User: What is the target, and where does the nanobody sit on it?

Advisor: It is HisH, a subunit of bacterial imidazole glycerol phosphate synthase, an enzyme of histidine biosynthesis. The site combines helix, strand and loop, centring on a stretch that runs histidine, arginine, serine, asparagine.

User: Here is the target: MIGVLDYGIGNIGSILNMLKKVGAQGQTVTTASELKACEKLILPGVGSFDIGMDLLGQSGMREALDEAVASGTPLLGMQMLGRCSEEGRAQGLGYIPFDLKRFTLSEQPALKIPHMGWDSVEMMQPDAPIIKGLEQPARFYFVHSYHAVCNDPADVLMTCDYGYPFVAAVHRSNVWGTQFHPEKSHRFGMCLIHNFAKEC

And the starting nanobody: EVQLVESGGGVVQPGGSLRLSCVASRIIFSLRTMAWYRQTPGNQRDWLATIESGMPPQYADSVKGRFTVSRDNAKNTVYLQMNSLRPEDTALYYCRDLNVNYWGQGTLVTVSS

In silico complex, binder last:
Amino acid sequence: MIGVLDYGIGNIGSILNMLKKVGAQGQTVTTASELKACEKLILPGVGSFDIGMDLLGQSGMREALDEAVASGTPLLGMQMLGRCSEEGRAQGLGYIPFDLKRFTLSEQPALKIPHMGWDSVEMMQPDAPIIKGLEQPARFYFVHSYHAVCNDPADVLMTCDYGYPFVAAVHRSNVWGTQFHPEKSHRFGMCLIHNFAKEC
Amino acid sequence: EVQLVESGGGVVQPGGSLRLSCVASRIIFSLRTMAWYRQTPGNQRDWLATIESGMPPQYADSVKGRFTVSRDNAKNTVYLQMNSLRPEDTALYYCRDLNVNYWGQGTLVTVSS
Repeated sequence: MIGVLDYGIGNIGSILNMLKKVGAQGQTVTTASELKACEKLILPGVGSFDIGMDLLGQSGMREALDEAVASGTPLLGMQMLGRCSEEGRAQGLGYIPFDLKRFTLSEQPALKIPHMGWDSVEMMQPDAPIIKGLEQPARFYFVHSYHAVCNDPADVLMTCDYGYPFVAAVHRSNVWGTQFHPEKSHRFGMCLIHNFAKEC
Repeated sequence: EVQLVESGGGVVQPGGSLRLSCVASRIIFSLRTMAWYRQTPGNQRDWLATIESGMPPQYADSVKGRFTVSRDNAKNTVYLQMNSLRPEDTALYYCRDLNVNYWGQGTLVTVSS
């Protein structure tokens, strides 16, 4: 059973639909008790870093999430997995030591912020279970103004080029993160979600 | 392909100590987060401890103060030092590579009078 955290934001319905399409059992999680019962967890994307961290804290699930990650429960998330963001002031979950930085595209005036649309990625951890059998080149749907900057290059799972190479996905231990939206990425997103459910 | 081999299990009296070892091969061990679990028949595997290079170890409340996890990156080995053993610690003990969700075969610890 894969728990999709519902703390008041995120595209939970689309994530649950993709879990169903890949033959996985997903459920919405709103309490610490429901969270602890899950084999794996998905932390849905956020619109605002600070609002997302505030709502997760208010949900009562933060401590249970920390314990689950410490005990090896696989987690798939996005920007909140890092330490902080230029978008706001909140301290993130800190499961992976990265910070979020706004795109600096002043020398690329044709490129707009946010980075929006389909784009290809490069794999930096080719043996990672989450990308098993993934068609190359892999393309995912992006919509973001901020991107991760990892302290440790070993945490970089994927990169993407948008004016310059940026970190498109991260992986450390049992924690996986994507900047793109797997639930909007058709067969490539389905492959990644399938692998998270079955291989991670 | 990662390979994990646990050893050091055996029979020990209550109050005794054992040191378990898990030797990893075919990986860059210093980059891996390693964990120990145990399992009794008919039950799920219980998490005991997690160790990541450069970070403080984390422990389940049930073993905190009695068990110590450590690692030797030069020997590709993670250890579980178990002190003040009790009959309820009798279990099959597993190590796990969290990066790739791979489990060792386990080593049996029996604590009995």

How does it engage?

Advisor: All structures and binding effects here are computational predictions, not measurements. Numbering is sequential along each chain, without an antibody scheme. The binder's framework residues Tyr37 and Trp47 meet target Ser71, its Glu52 forms a salt bridge with target Arg172, and its Thr33 hydrogen-bonds to target Ser173.

User: The first candidate is Asn99Asp in CDR3. Binder Asn99 rests against target Ser173 and makes a backbone hydrogen bond to His171. What happens?

Advisor: Predicted affinity decreases sharply, with no reliable binding pose. A charge may be hard to accommodate in this particular arrangement. The starting sequence remains the working design.

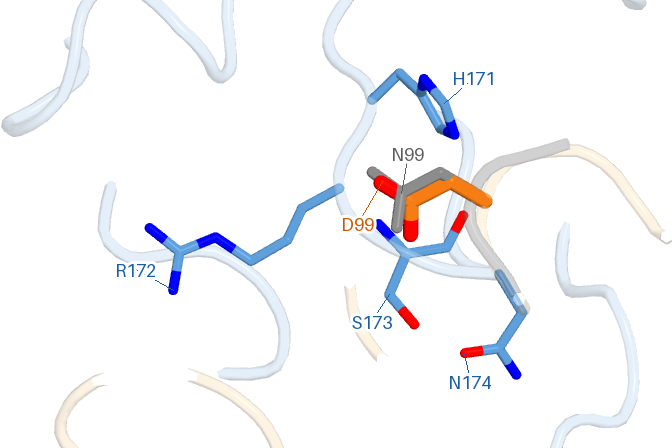
Asn99Asp overlaid on the earlier pose near His171 and Ser173, with the old side chain gray, the new one orange and target residues blue. These views use one predicted model apiece and draw its polar contacts as dashes; some don't hold up in repeat predictions, and the text doesn't count them.

User: What about Arg32Asn + Ser53Arg + Met55Leu + Leu98Ile? Only Leu98 has steady contacts, with target Gly72 and Asn174.

Advisor: It outperforms in silico and becomes the working design. Binder Arg53 in CDR2 forms salt bridges with target Asp152 and Asp155. It also lies against Arg172, despite their like charges, and makes a backbone hydrogen bond to it. Ile98 keeps leucine's partners, Leu55 grazes the target, and Asn32 has no steady contact.

The pose shifts, moving binder Arg96's hydrogen bond from the Gly72 backbone to that of Ser71. Pairing arginine with the aspartates plausibly helps, but no replacement is isolated.

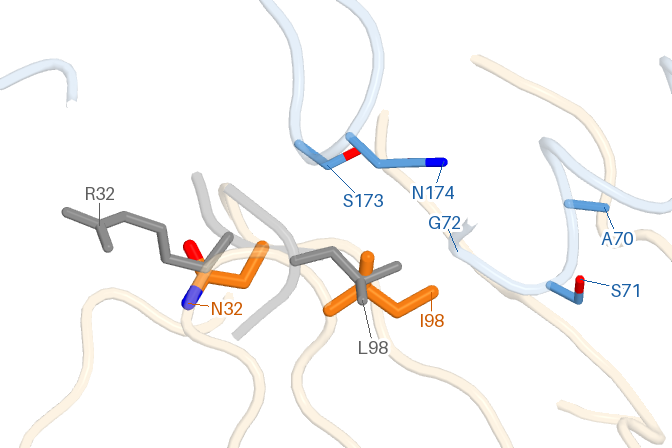
Leu98Ile and Arg32Asn, with target Gly72 and Asn174.

User: And Glu52Asp + Arg53Tyr + Leu55Lys + Arg96Tyr? Glu52 and Leu55 now only brush target Arg172 and its surroundings, while Arg53 and Arg96 hold the contacts just described.

Advisor: Predicted binding is much weaker, and no dependable pose emerges. Tyrosine cannot form arginine's salt bridges, which may contribute.

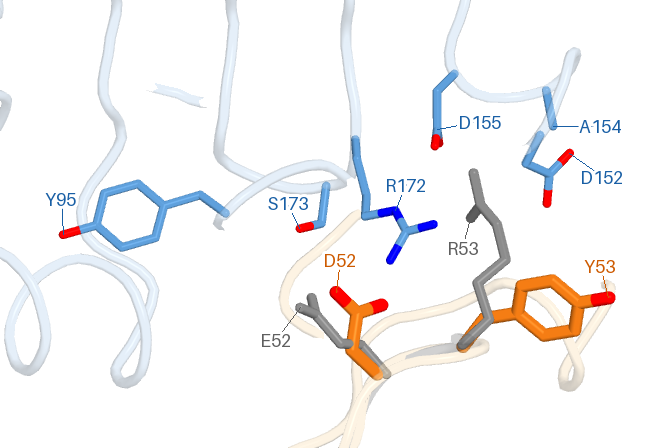
Arg53Tyr and Glu52Asp overlaid on the earlier pose, near target Asp152, Asp155 and Arg172.

User: How does Thr50Ala + Glu52Arg + Arg53Lys + Leu55Gln fare? Thr50 hydrogen-bonds to the backbone of target Ala70.

Advisor: The modelled interaction gets far weaker, leaving the placement uncertain. Alanine lacks the hydroxyl, and Arg52 would bring positive charge toward target Arg172. Lysine's merit at 53 cannot be judged separately.

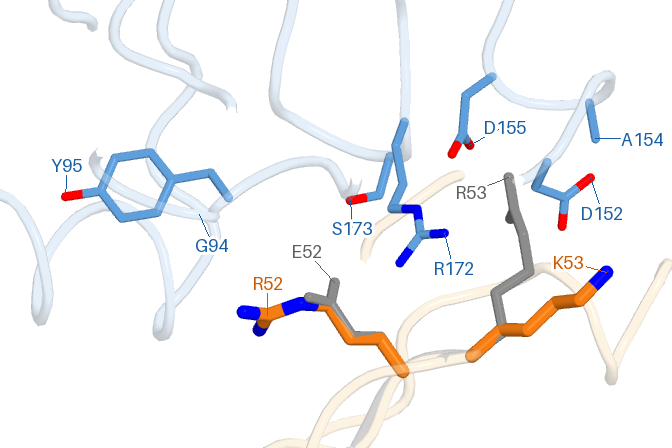
Glu52Arg and Arg53Lys overlaid on the earlier pose, near target Asp155 and Arg172.

User: Consider Glu52Thr + Gln58Phe + Ile98Thr + Asn99Thr. Gln58 lies against target Ala70, Ile98 against Gly72 and Asn174, and Asn99 against Ser173.

Advisor: This is expected to reduce affinity greatly, and the pose is unresolved. Losing nonpolar surface at 98 is one possible cause.

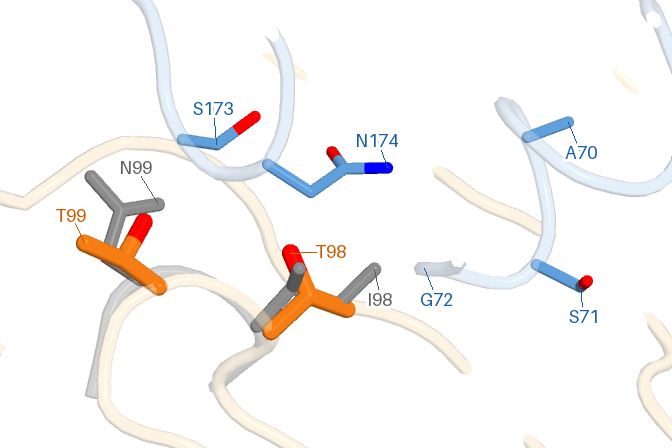
Ile98Thr and Asn99Thr overlaid on the earlier pose, near target Gly72, Ser173 and Asn174.

User: What does Leu55Ile do alone? Leu55 lightly touches target Gly94, Tyr95 and Arg172.

Advisor: Predicted affinity decreases steeply. Ile55 makes no steady contact, but losing such light touches hardly explains the drop. Branching nearer the backbone might disturb CDR2's shape.

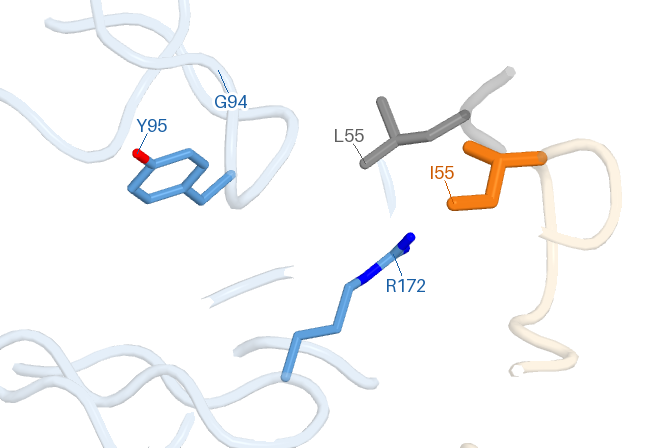
Leu55Ile, with target Gly94, Tyr95 and Arg172.

User: Take Thr50Tyr + Arg96His + Ile98Leu + Asn99Val. Thr50 and Arg96 bond to the target backbone at Ala70 and Ser71, and the other two lie along Ser173 and Asn174.

Advisor: It underperforms badly in silico, without a trustworthy pose. Tyrosine may crowd position 50, and histidine may fall short of arginine's reach.

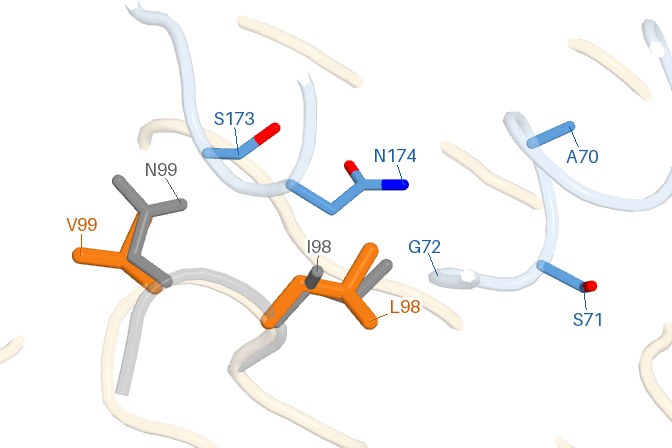
Ile98Leu and Asn99Val overlaid on the earlier pose, near target Ser173 and Asn174.

User: And Thr33Pro + Leu55Ile + Ile98Leu + Asn99Met? Thr33 hydrogen-bonds to target Ser173, where Asn99 also rests.

Advisor: Predicted binding is far weaker, with no settled placement. Proline cannot supply threonine's hydrogen bond, and Leu55Ile is already costly alone.

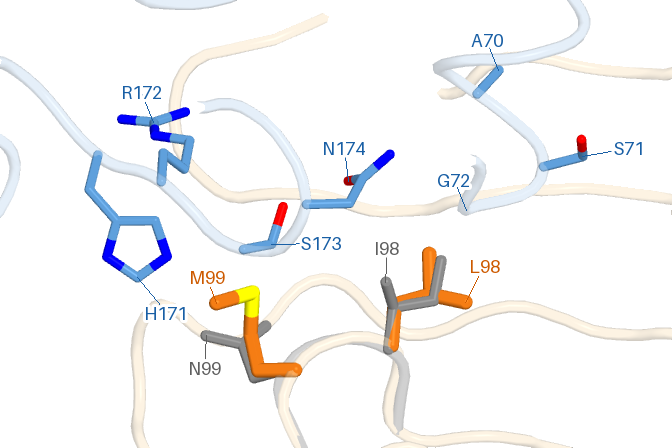
Ile98Leu and Asn99Met overlaid on the earlier pose, near target Ser173 and Asn174.

User: What of Glu52Ile + Leu55Ile + Arg96Lys + Ile98Leu? The old residues skim target Arg172, bond to Ser71 and lie against Asn174.

Advisor: The modelled interaction gets much weaker and the pose is unreliable. Leu55Ile could suffice to explain that, so little can be concluded about Lys96.

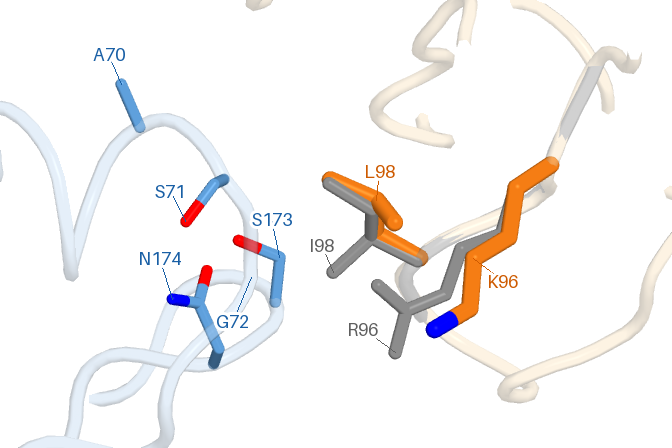
Ile98Leu and Arg96Lys overlaid on the earlier pose, near target Ser71, Gly72 and Asn174.

User: How about Leu31Arg in CDR1? Leu31 starts out against target Ala154 but has no steady contact in the working design.

Advisor: This is expected to enhance affinity, and it is carried forward. Binder Arg31 forms a salt bridge with target Asp152. As the sole replacement it earns the credit, probably because a long, positive side chain can reach the acidic patch.

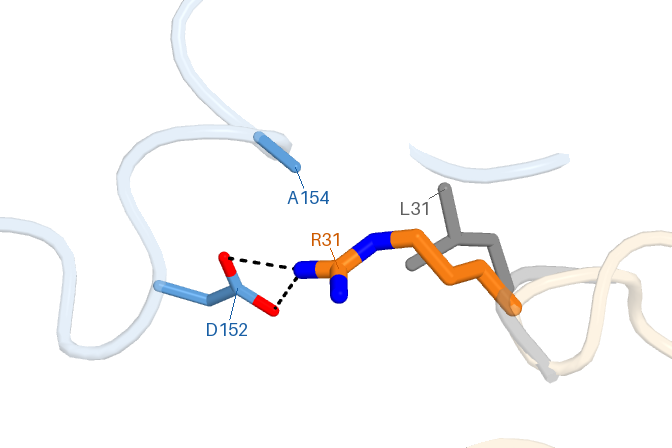
Leu31Arg, with target Asp152 and Ala154.

User: Then Arg31Met + Thr50Val + Leu55Phe + Ile98Leu? Arg31 has that salt bridge, and Thr50 its bond to target Ala70.

Advisor: Predicted affinity decreases greatly, and no credible pose appears. Methionine and valine cannot make those polar contacts, though the other replacements may also contribute.

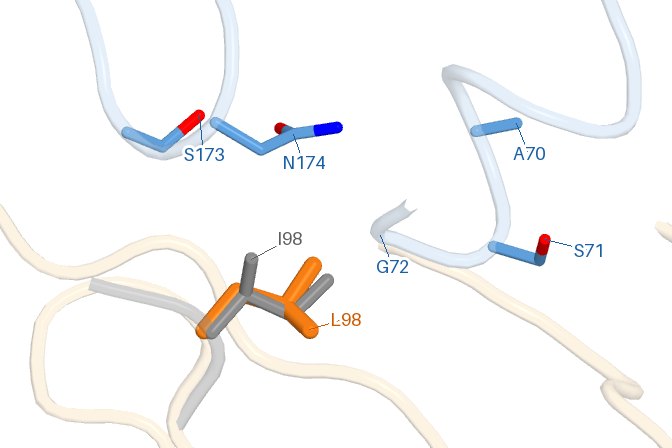
Ile98Leu overlaid on the earlier pose, near target Gly72 and Asn174.

User: And Ile28Thr + Gln58Lys + Ile98Val + Asn99Asp? Ile28 has no steady partner, Gln58 meets target Ala70, Ile98 meets Gly72 and Asn174, and Asn99 meets Ser173.

Advisor: Predicted binding is stronger, making this the working design. Binder Val98 lies against target Ser173 and Asn174, while Asp99 rests on His171 and hydrogen-bonds to the Ser173 backbone. Thr28 and Lys58 make no steady contact. The pose shifts: binder Glu52 settles against Arg172, Arg96 bonds to Gly72 again, and Thr50 loses its bond to Ala70.

Asn99Asp alone is strongly unfavorable in the starting sequence, so its effect seems to depend on context. The smaller Val98 may help it fit, but that is not isolated.

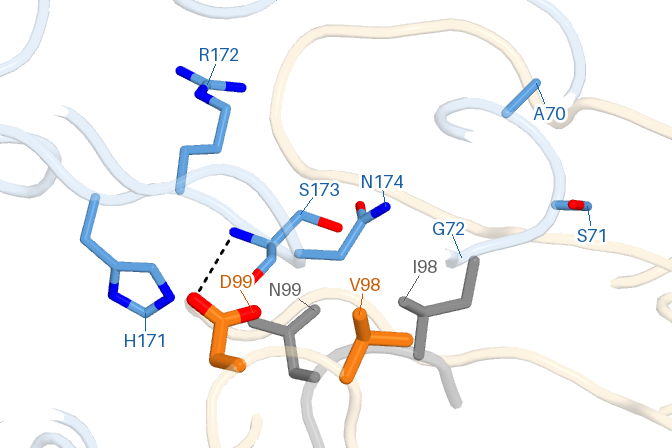
Ile98Val and Asn99Asp, with target His171, Ser173 and Asn174.

User: What about Thr50Ser + Arg53Gly + Asp99Ser + Val100Ile? Thr50 now grazes target Ala70, Arg53 bridges the aspartates, Asp99 bonds to Ser173, and Val100 touches Pro129.

Advisor: It underperforms heavily in silico, with no convincing pose. Glycine removes the side chain that spans the acidic patch, a likely contributor.

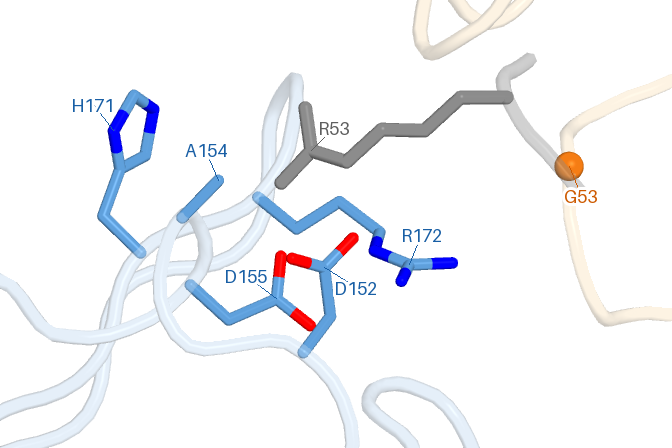
Arg53Gly, with target Asp152, Asp155 and Arg172.

User: And Arg53Ile + Val98Lys + Val100Met + Asn101Phe? Besides the contacts already described, Asn101 hydrogen-bonds to the backbone of target Glu199 and Cys200.

Advisor: The modelled interaction gets far weaker, and its geometry is uncertain. Nonpolar side chains at 53 and 101 would forfeit polar contacts, and lysine may fit poorly in valine's place.

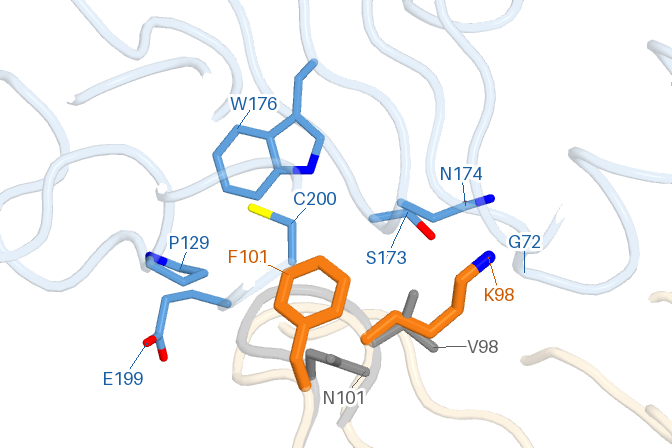
Asn101Phe and Val98Lys overlaid on the earlier pose, near target Asn174, Glu199 and Cys200.

User: What does Gly54Asp do? Gly54 has no steady target contact.

Advisor: Predicted affinity is essentially unchanged, and the working design keeps glycine. Binder Asp54 sits near the like charge of target Asp152, apparently at little cost, and gains no favorable partner.

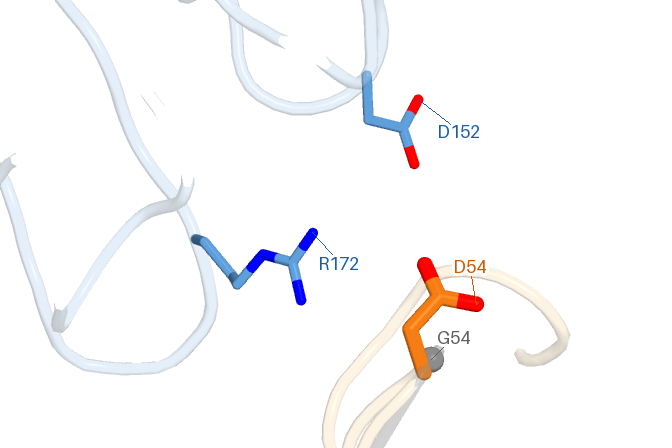
Gly54Asp, with target Asp152 and Arg172.

User: Which design is best overall?

Advisor: The one carrying Ile28Thr + Leu31Arg + Arg32Asn + Ser53Arg + Met55Leu + Gln58Lys + Leu98Val + Asn99Asp. Its predicted binding is far stronger than at the start, with a confidently modelled interface.

Its sequence is: EVQLVESGGGVVQPGGSLRLSCVASRITFSRNTMAWYRQTPGNQRDWLATIERGLPPKYADSVKGRFTVSRDNAKNTVYLQMNSLRPEDTALYYCRDVDVNYWGQGTLVTVSS

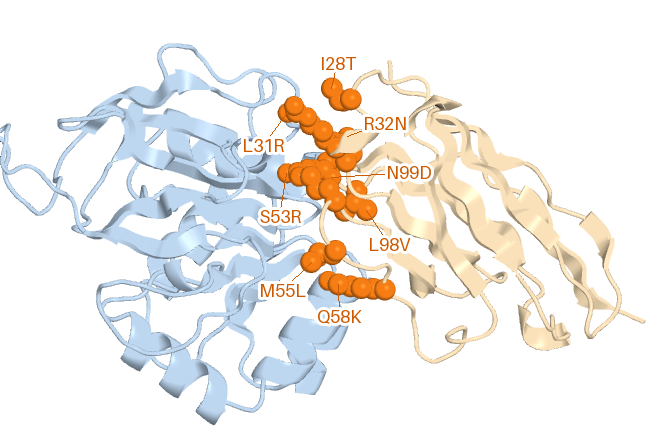
The final complex, with the target pale blue, the binder pale orange and side chains that differ from the start as orange spheres.

User: So what does this target want from a binder?

Advisor: The predictions favor complementary charges: binder Arg53 against target Asp152 and Asp155, and binder Glu52 against target Arg172. Arg31 helps when introduced, although its salt bridge is not evident in the final interface.

Along the target's His171 to Asn174 stretch, they favor a hydroxyl at binder position 33, a compact nonpolar side chain at 98 and, in the final context, aspartate at 99. The binder's aromatic Tyr37 and Trp47 and its long Arg96 engage target Ala70 to Gly72. Its small Val100 meets Pro129, and its polar Asn101 bonds to the target backbone at Glu199 and Cys200.

The clearest things to avoid are isoleucine at 55 and Asn99Asp alone in the starting sequence. Every candidate replacing Arg53 or Arg96 also has much weaker predicted binding, though always alongside other replacements.